The target is a DUF6922 domain-containing protein: MQKKNTTLPQFLRPYFWDVKFEDINIAKNPQFVLKRIIDRGDTKSLFWALTKFSLEDIRNIITTSRDLSPRTANFWAFVMGINPKQVPCLQKPYSRIPFGPFN

The starting binder is a nanobody, numbered sequentially along its chain: EVQLVESGGGLVQPGGSLRLSCAASGFTSSIVSYAWFRQAPGKEREFVAESILGIIEYYGASVVGRFTMSRDDSKNTVYLQMNSLRAEDTAVYYCAAGRFSRSVIEYDYWGQGTLVTVSS

Modelled complex:
């Protein structure tokens, strides 16, 4: 598989600390790359992602993924006008295990 | 840094229209979202409208159907078209600009506001 237009620009390196950056690209790892950016990215990384992915690609992640944080899922569901019932990461109930106060 | 300058406020009769402008300057490439907020005397600041990525707009319930955001990319300017104005729309209107960070829009840049008065 060709890596030319699919390799990640160097400014994205901080978002991929947990993998070998040179081994990932959008042809092999499209969902992983896009998920990381919508979860942890900044304005620049988001605009870059939108040159490679569509808003529908984001919608598909939000409506199918089960490993997004609730904050990420909630933000993008709101922005994209997605019914929360269609978002796996927003399906409750919450765990019955006690954790810190809701602050 | 980003600087925002609102204009277009003034006095208008109920049922009238105004168009507000928000001109952005500086490092505008850092901006993913523009929003309008308003504050009437003695009240808390109220969300009015938001344009995210220039293609997704969301409006407060009190203004939906009457207010519309638009953008002029060549001027780094966003607009708020306010139609069917009512006395309760009287407020200082603030433009805000936000950056995307960790699935949050952070509105760090604010204009000084422009006064809209709707006199009955």
């Amino acid at each position: 598989m060709q890596k030319k237009n699919t390799t990640l620009p160097q400014f994205l390196r901080p978002y991929f600390w947990d993998v070998k950056f040179e081994d990932i690209n959008i042809a092999k790892n499209p969902q992983f790359v896009l998920k990381r950016i919508i979860d942890r990215g900044d304005t620049k990384s988001l605009f870059w992602a939108l040159t490679k992915f569509s808003l529908e690609d984001i919608r598909n992640i939000i409506t199918t993924s089960r490993d997004l944080s609730p904050r990420t899922a909630n933000f993008w569901a709101f922005v994209m006008g997605i019914n929360p019932k269609q978002v796996p990461c927003l399906q409750k109930p919450y765990s019955r295990i006690p954790f810190g106060p809701f602050n | 840094e980003v600087q925002l300058v609102e204009s277009g406020g003034g006095l208008v009769q109920p049922g009238g229209s105004l168009r507000l402008s928000c001109a952005a300057s500086g490092f505008t490439s850092s901006i993913v979202s523009y929003a309008w907020f308003r504050q009437a005397p003695g009240k808390e600041r109220e969300f009015v409208a938001e344009s995210i990525l220039g293609i997704i707009e969301y409006y407060g319930a009190s203004v939906v159907g009457r207010f519309t955001m638009s953008r002029d990319d060549s001027k780094n300017t966003v607009y708020l078209q306010m139609n069917s104005l009512r006395a309760e729309d009287t407020a200082v209107y603030y433009c805000a600009a936000g950056r995307f960070s960790r699935s949050v829009i952070e509105y760090d840049y604010w204009g000084q506001g422009t006064l809209v008065t709707v006199s009955s």

All structures and effects described here are computed predictions for the binding interface, not measurements.

The first step is I52A in the binder's CDR2, where isoleucine rests against target V79. Predicted binding is weaker, and the variant has no reliable pose. Alanine is probably too short to keep this hydrophobic contact.

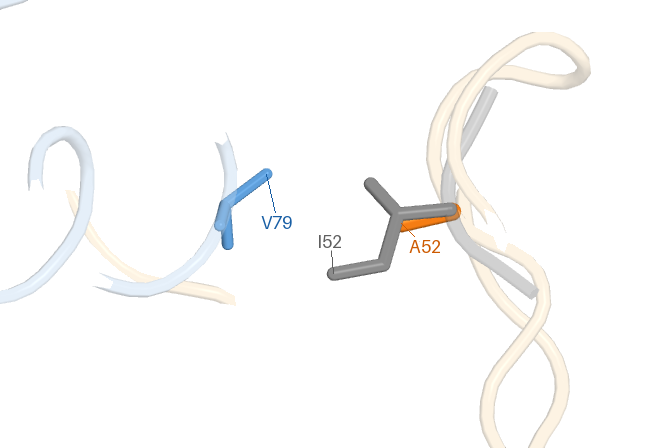
I52A beside target V79, with the old side chain gray, the new one orange and the target blue. Throughout, dashed lines are the polar contacts of just the one model drawn; only those that persist from model to model count as bonds in the text.

Next comes S103D in CDR3. The serine hydrogen-bonds to target T72 and the backbone of I38, and lies against T72 and F75. This replacement is predicted to weaken binding greatly. No dependable pose emerges, but aspartate would plausibly bury a charge while removing the hydroxyl that donates to the target backbone.

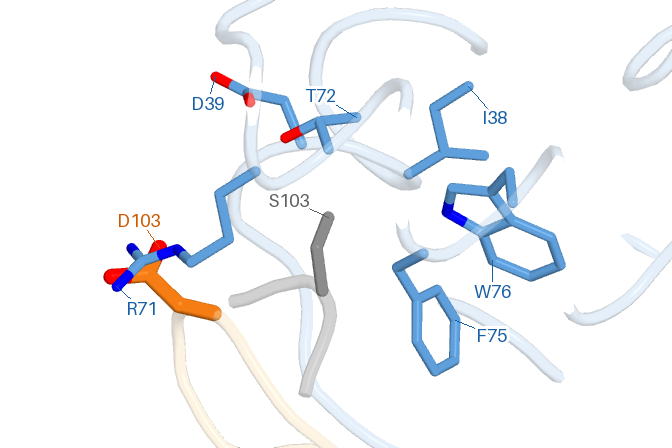
S103D, laid onto the earlier pose, near target I38, T72 and F75.

S103L exchanges the same hydrogen-bonding serine for a hydrophobic residue. Predicted binding is weaker, again with an uncertain pose. Together, the two replacements suggest that this site suits a small hydroxyl group.

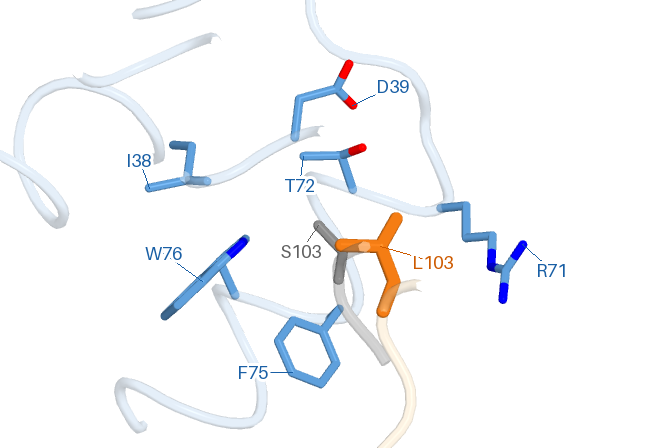
S103L near target I38, T72 and F75.

Still on the starting sequence, V104R replaces a CDR3 valine that only grazes target R71. Predicted binding is stronger, and R104 enters the parent sequence. The arginine sits near the like charge of R71, which does not explain a gain. Elsewhere, binder S103 adds a hydrogen bond to the target's D39 backbone and binder L53 leaves target F47, so the benefit may be indirect.

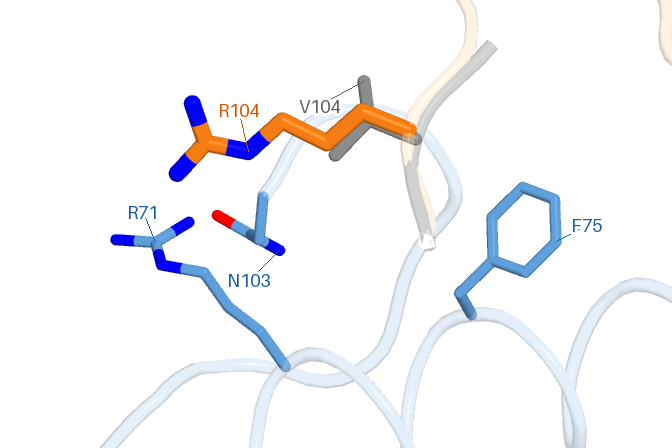
V104R with target R71, F75 and N103.

R102K alters a CDR3 arginine that lies against target R40, despite their like charges, and shares a backbone hydrogen bond with G41. Predicted binding is essentially unchanged, and the parent sequence keeps R102. Lysine loses the R40 contact but retains the backbone bond, which may be the more important interaction.

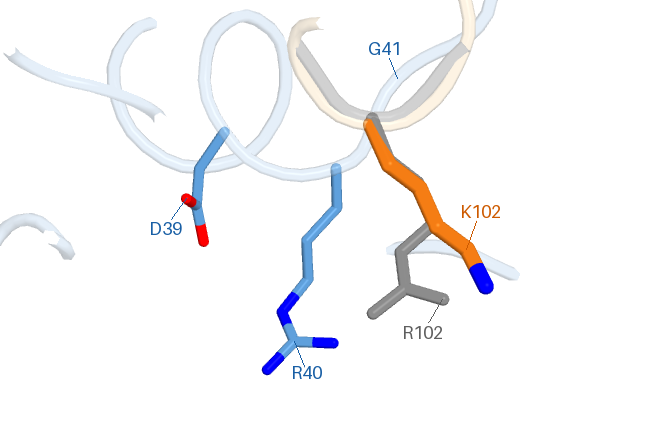
R102K beside target D39, R40 and G41.

F100R changes a CDR3 phenylalanine that touches target G41, D42, L46, F75 and W76, while its backbone hydrogen-bonds to T43. Predicted binding is much weaker, and the variant cannot be placed reliably. A charged group probably fits poorly among the site's leucine and aromatic rings.

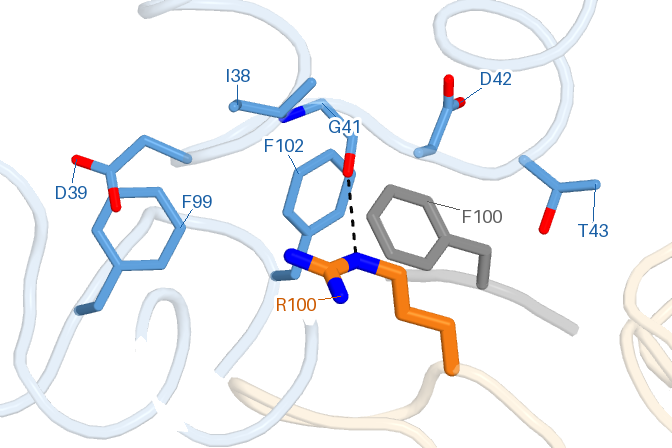
F100R with target residues including D39, G41, D42 and T43.

F100L puts leucine into that same pocket. Predicted binding stays about level, so F100 remains. Leucine touches target D42, L46 and F75 and keeps some backbone bonding to T43, but loses G41 and W76. New contacts from binder L53 to target F47 and binder S103 to target R71 may compensate.

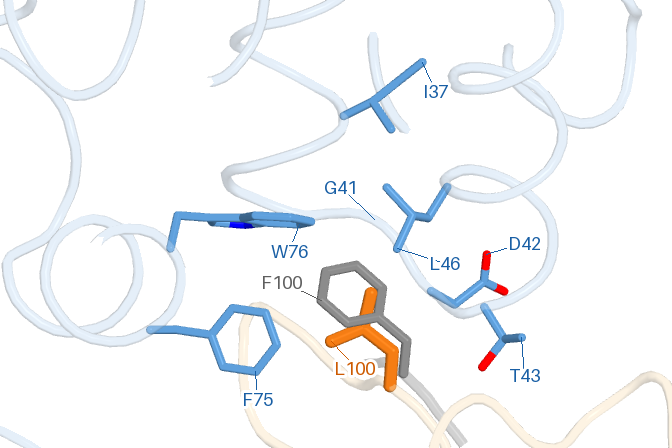
F100L among target D42, T43, L46, F75 and W76.

With F100S, a small polar residue replaces the ring lying against target L46, F75 and W76. The result is far weaker predicted binding, without a trustworthy pose. Serine would probably leave the hydrophobic pocket unfilled.

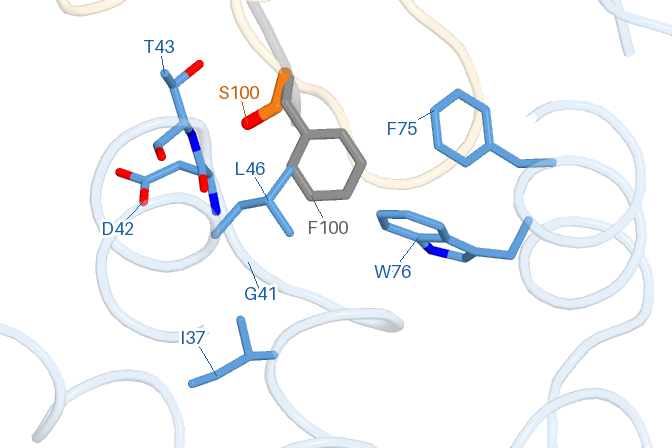
F100S, laid onto the earlier pose, near target L46, F75 and W76.

Back in CDR2, I55W replaces an isoleucine touching target L55 and V79. It is predicted to strengthen binding and joins R104 in the parent sequence. Tryptophan contacts target L50, L55, W76 and M80, so its broad ring likely covers more of this hydrophobic helical surface. Binder I56 picks up target V79, while binder L53 loses target W76 and binder S103 loses its bond to D39.

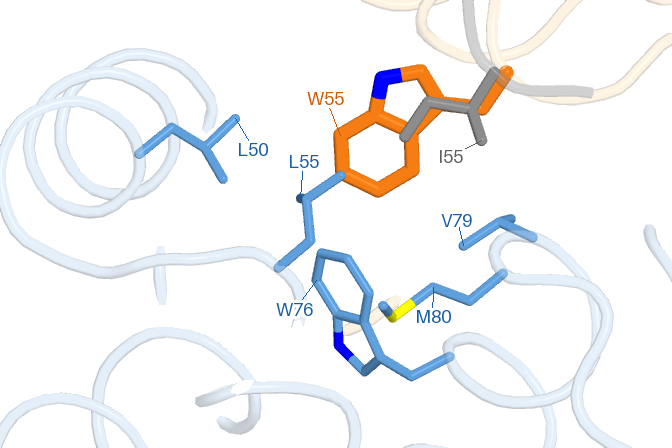
I55W among target L50, L55, W76, V79 and M80.

F100S is now tried with W55 present, removing the same ring from target L46, F75 and W76. Predicted binding is again much weaker, and the pose is unresolved. The added CDR2 packing apparently cannot make up for an emptied pocket.

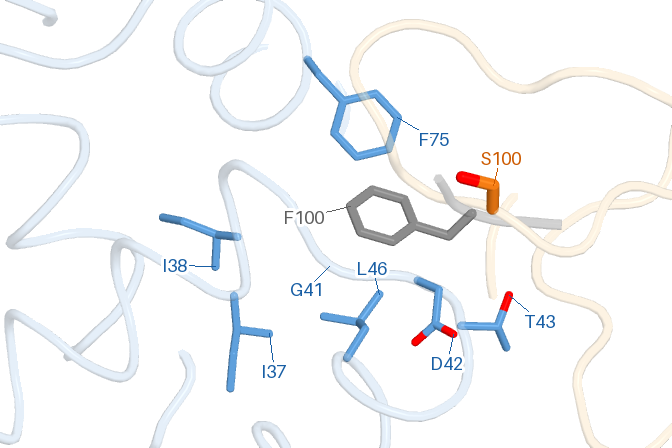
F100S, superimposed on the earlier pose, near target T43, L46 and F75.

F100R is also repeated on this parent sequence, where the phenylalanine's contacts are unchanged. It is predicted to weaken binding sharply, with no reliable placement. As before, burying a charge is the likely cost.

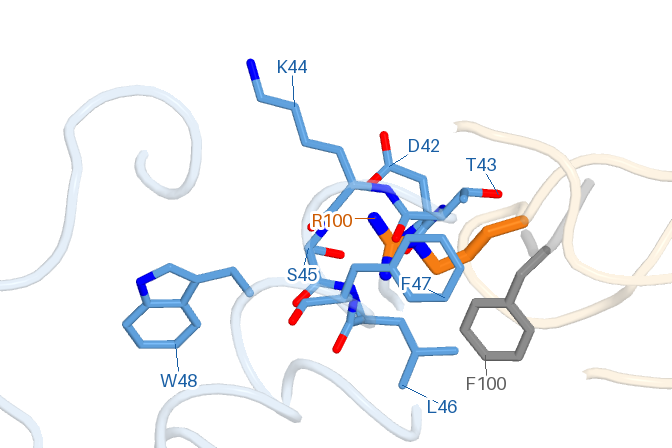
F100R, laid onto the earlier pose, near target D42, T43, L46 and F47.

I52T puts a smaller, polar, branched residue at the CDR2 contact with target V79. Predicted binding is far weaker. Threonine makes no consistent target contact; binder W55 also loses target L50 and W76, and binder I56 loses F78, although S103 regains its bond to D39. Taken with I52A, this suggests that isoleucine helps seat the surrounding loop.

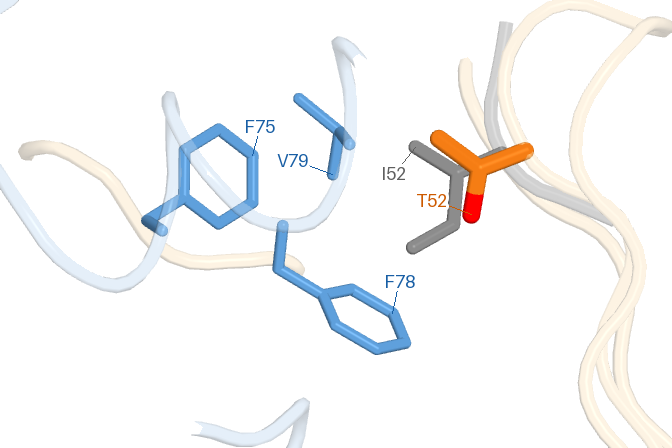
I52T near target F75, F78 and V79.

In CDR3, S101N replaces a serine that only brushes target G41 and D42. Predicted binding is stronger, and N101 is carried forward with W55 and R104. Asparagine touches the same residues just as lightly, so the contacts leave the gain unexplained.

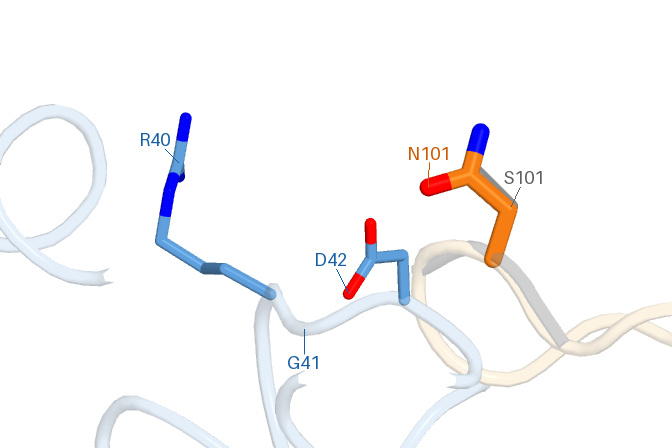
S101N beside target R40, G41 and D42.

Y58Q removes a CDR2 aromatic ring that lies against target F78 and P101. This step is predicted to weaken binding substantially. Glutamine still reaches F78 but loses P101, and binder W55 loses target W76. A flat ring probably matches phenylalanine and proline better than a flexible amide does.

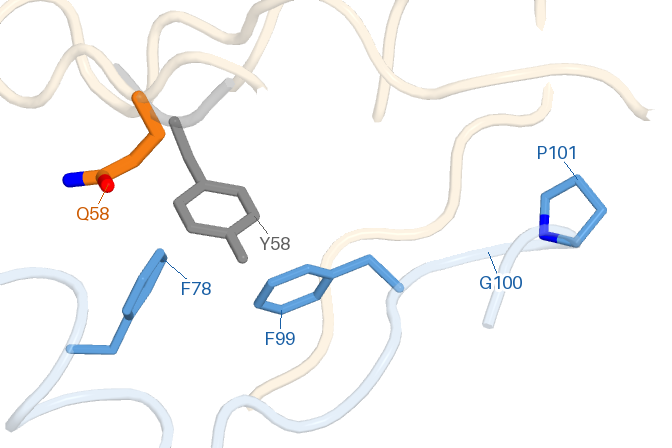
Y58Q with target F78, F99, G100 and P101.

R104V restores the original valine in place of the CDR3 arginine near target R71. Predicted binding is weaker, so R104 stays. Valine packs against R71, and binder L53 and F100 gain contacts with target F47 and T43, respectively. The result agrees with V104R, though the contacts again fail to explain it.

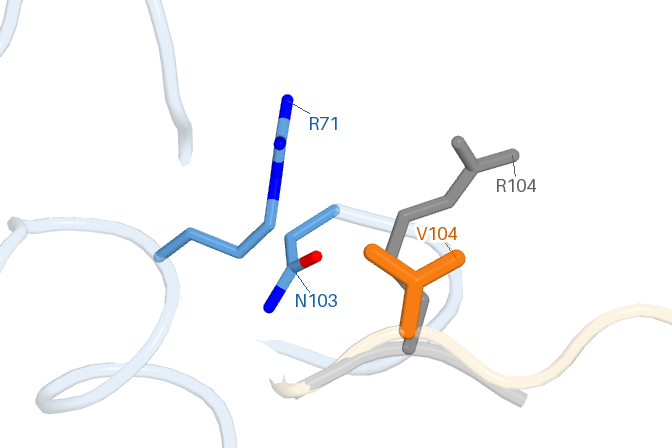
R104V beside target R71 and N103.

F100I places a branched hydrophobic side chain where the ring meets target L46, F75 and W76. It is predicted to weaken binding. Isoleucine keeps those contacts and the backbone bonds to T43 but loses G41, and binder W55 loses target W76, while binder L53 and S103 gain contacts. Since leucine is tolerated on an earlier parent sequence, branching next to the backbone may fit less well here.

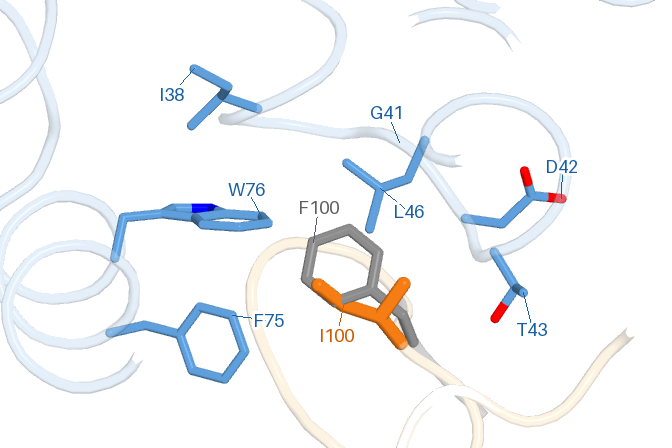
F100I among target G41, T43, L46, F75 and W76.

The best design carries I55W, S101N and V104R, with a confidently modelled interface and much stronger predicted binding than the start: EVQLVESGGGLVQPGGSLRLSCAASGFTSSIVSYAWFRQAPGKEREFVAESILGWIEYYGASVVGRFTMSRDDSKNTVYLQMNSLRAEDTAVYYCAAGRFNRSRIEYDYWGQGTLVTVSS

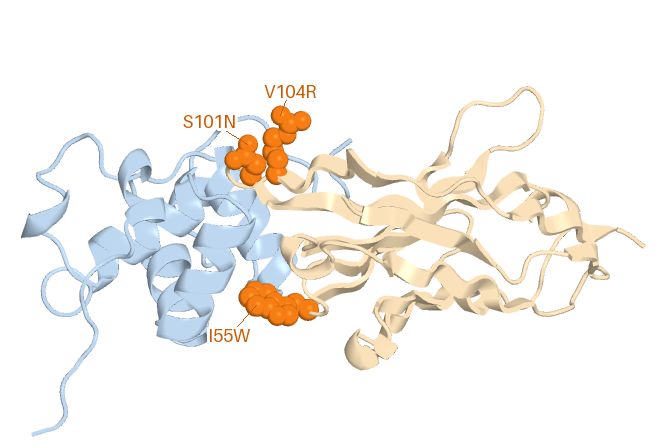
The final complex, with the target pale blue, the binder pale orange and the changed side chains as orange spheres.

Against this target, the predictions favor a hydrophobic CDR2 covering the helices: isoleucine at binder position 52 against V79, a large aromatic at 55 against L50, L55, W76 and M80, and tyrosine at 58 against F78 and the loop residue P101. Binder V32, I56 and I105 add packing but are untested.

In CDR3, they favor phenylalanine or leucine at 100 for the pocket around target L46 and F75, backbone hydrogen bonds from positions 100 and 102 to target T43 and G41, and a small hydroxyl at 103 for target I38 and T72. Asparagine at 101 and arginine at 104 are preferred for unclear reasons. The predictions argue against small or polar residues at 52, losing the ring at 58, arginine, serine or isoleucine at 100, and acidic or bulky residues at 103.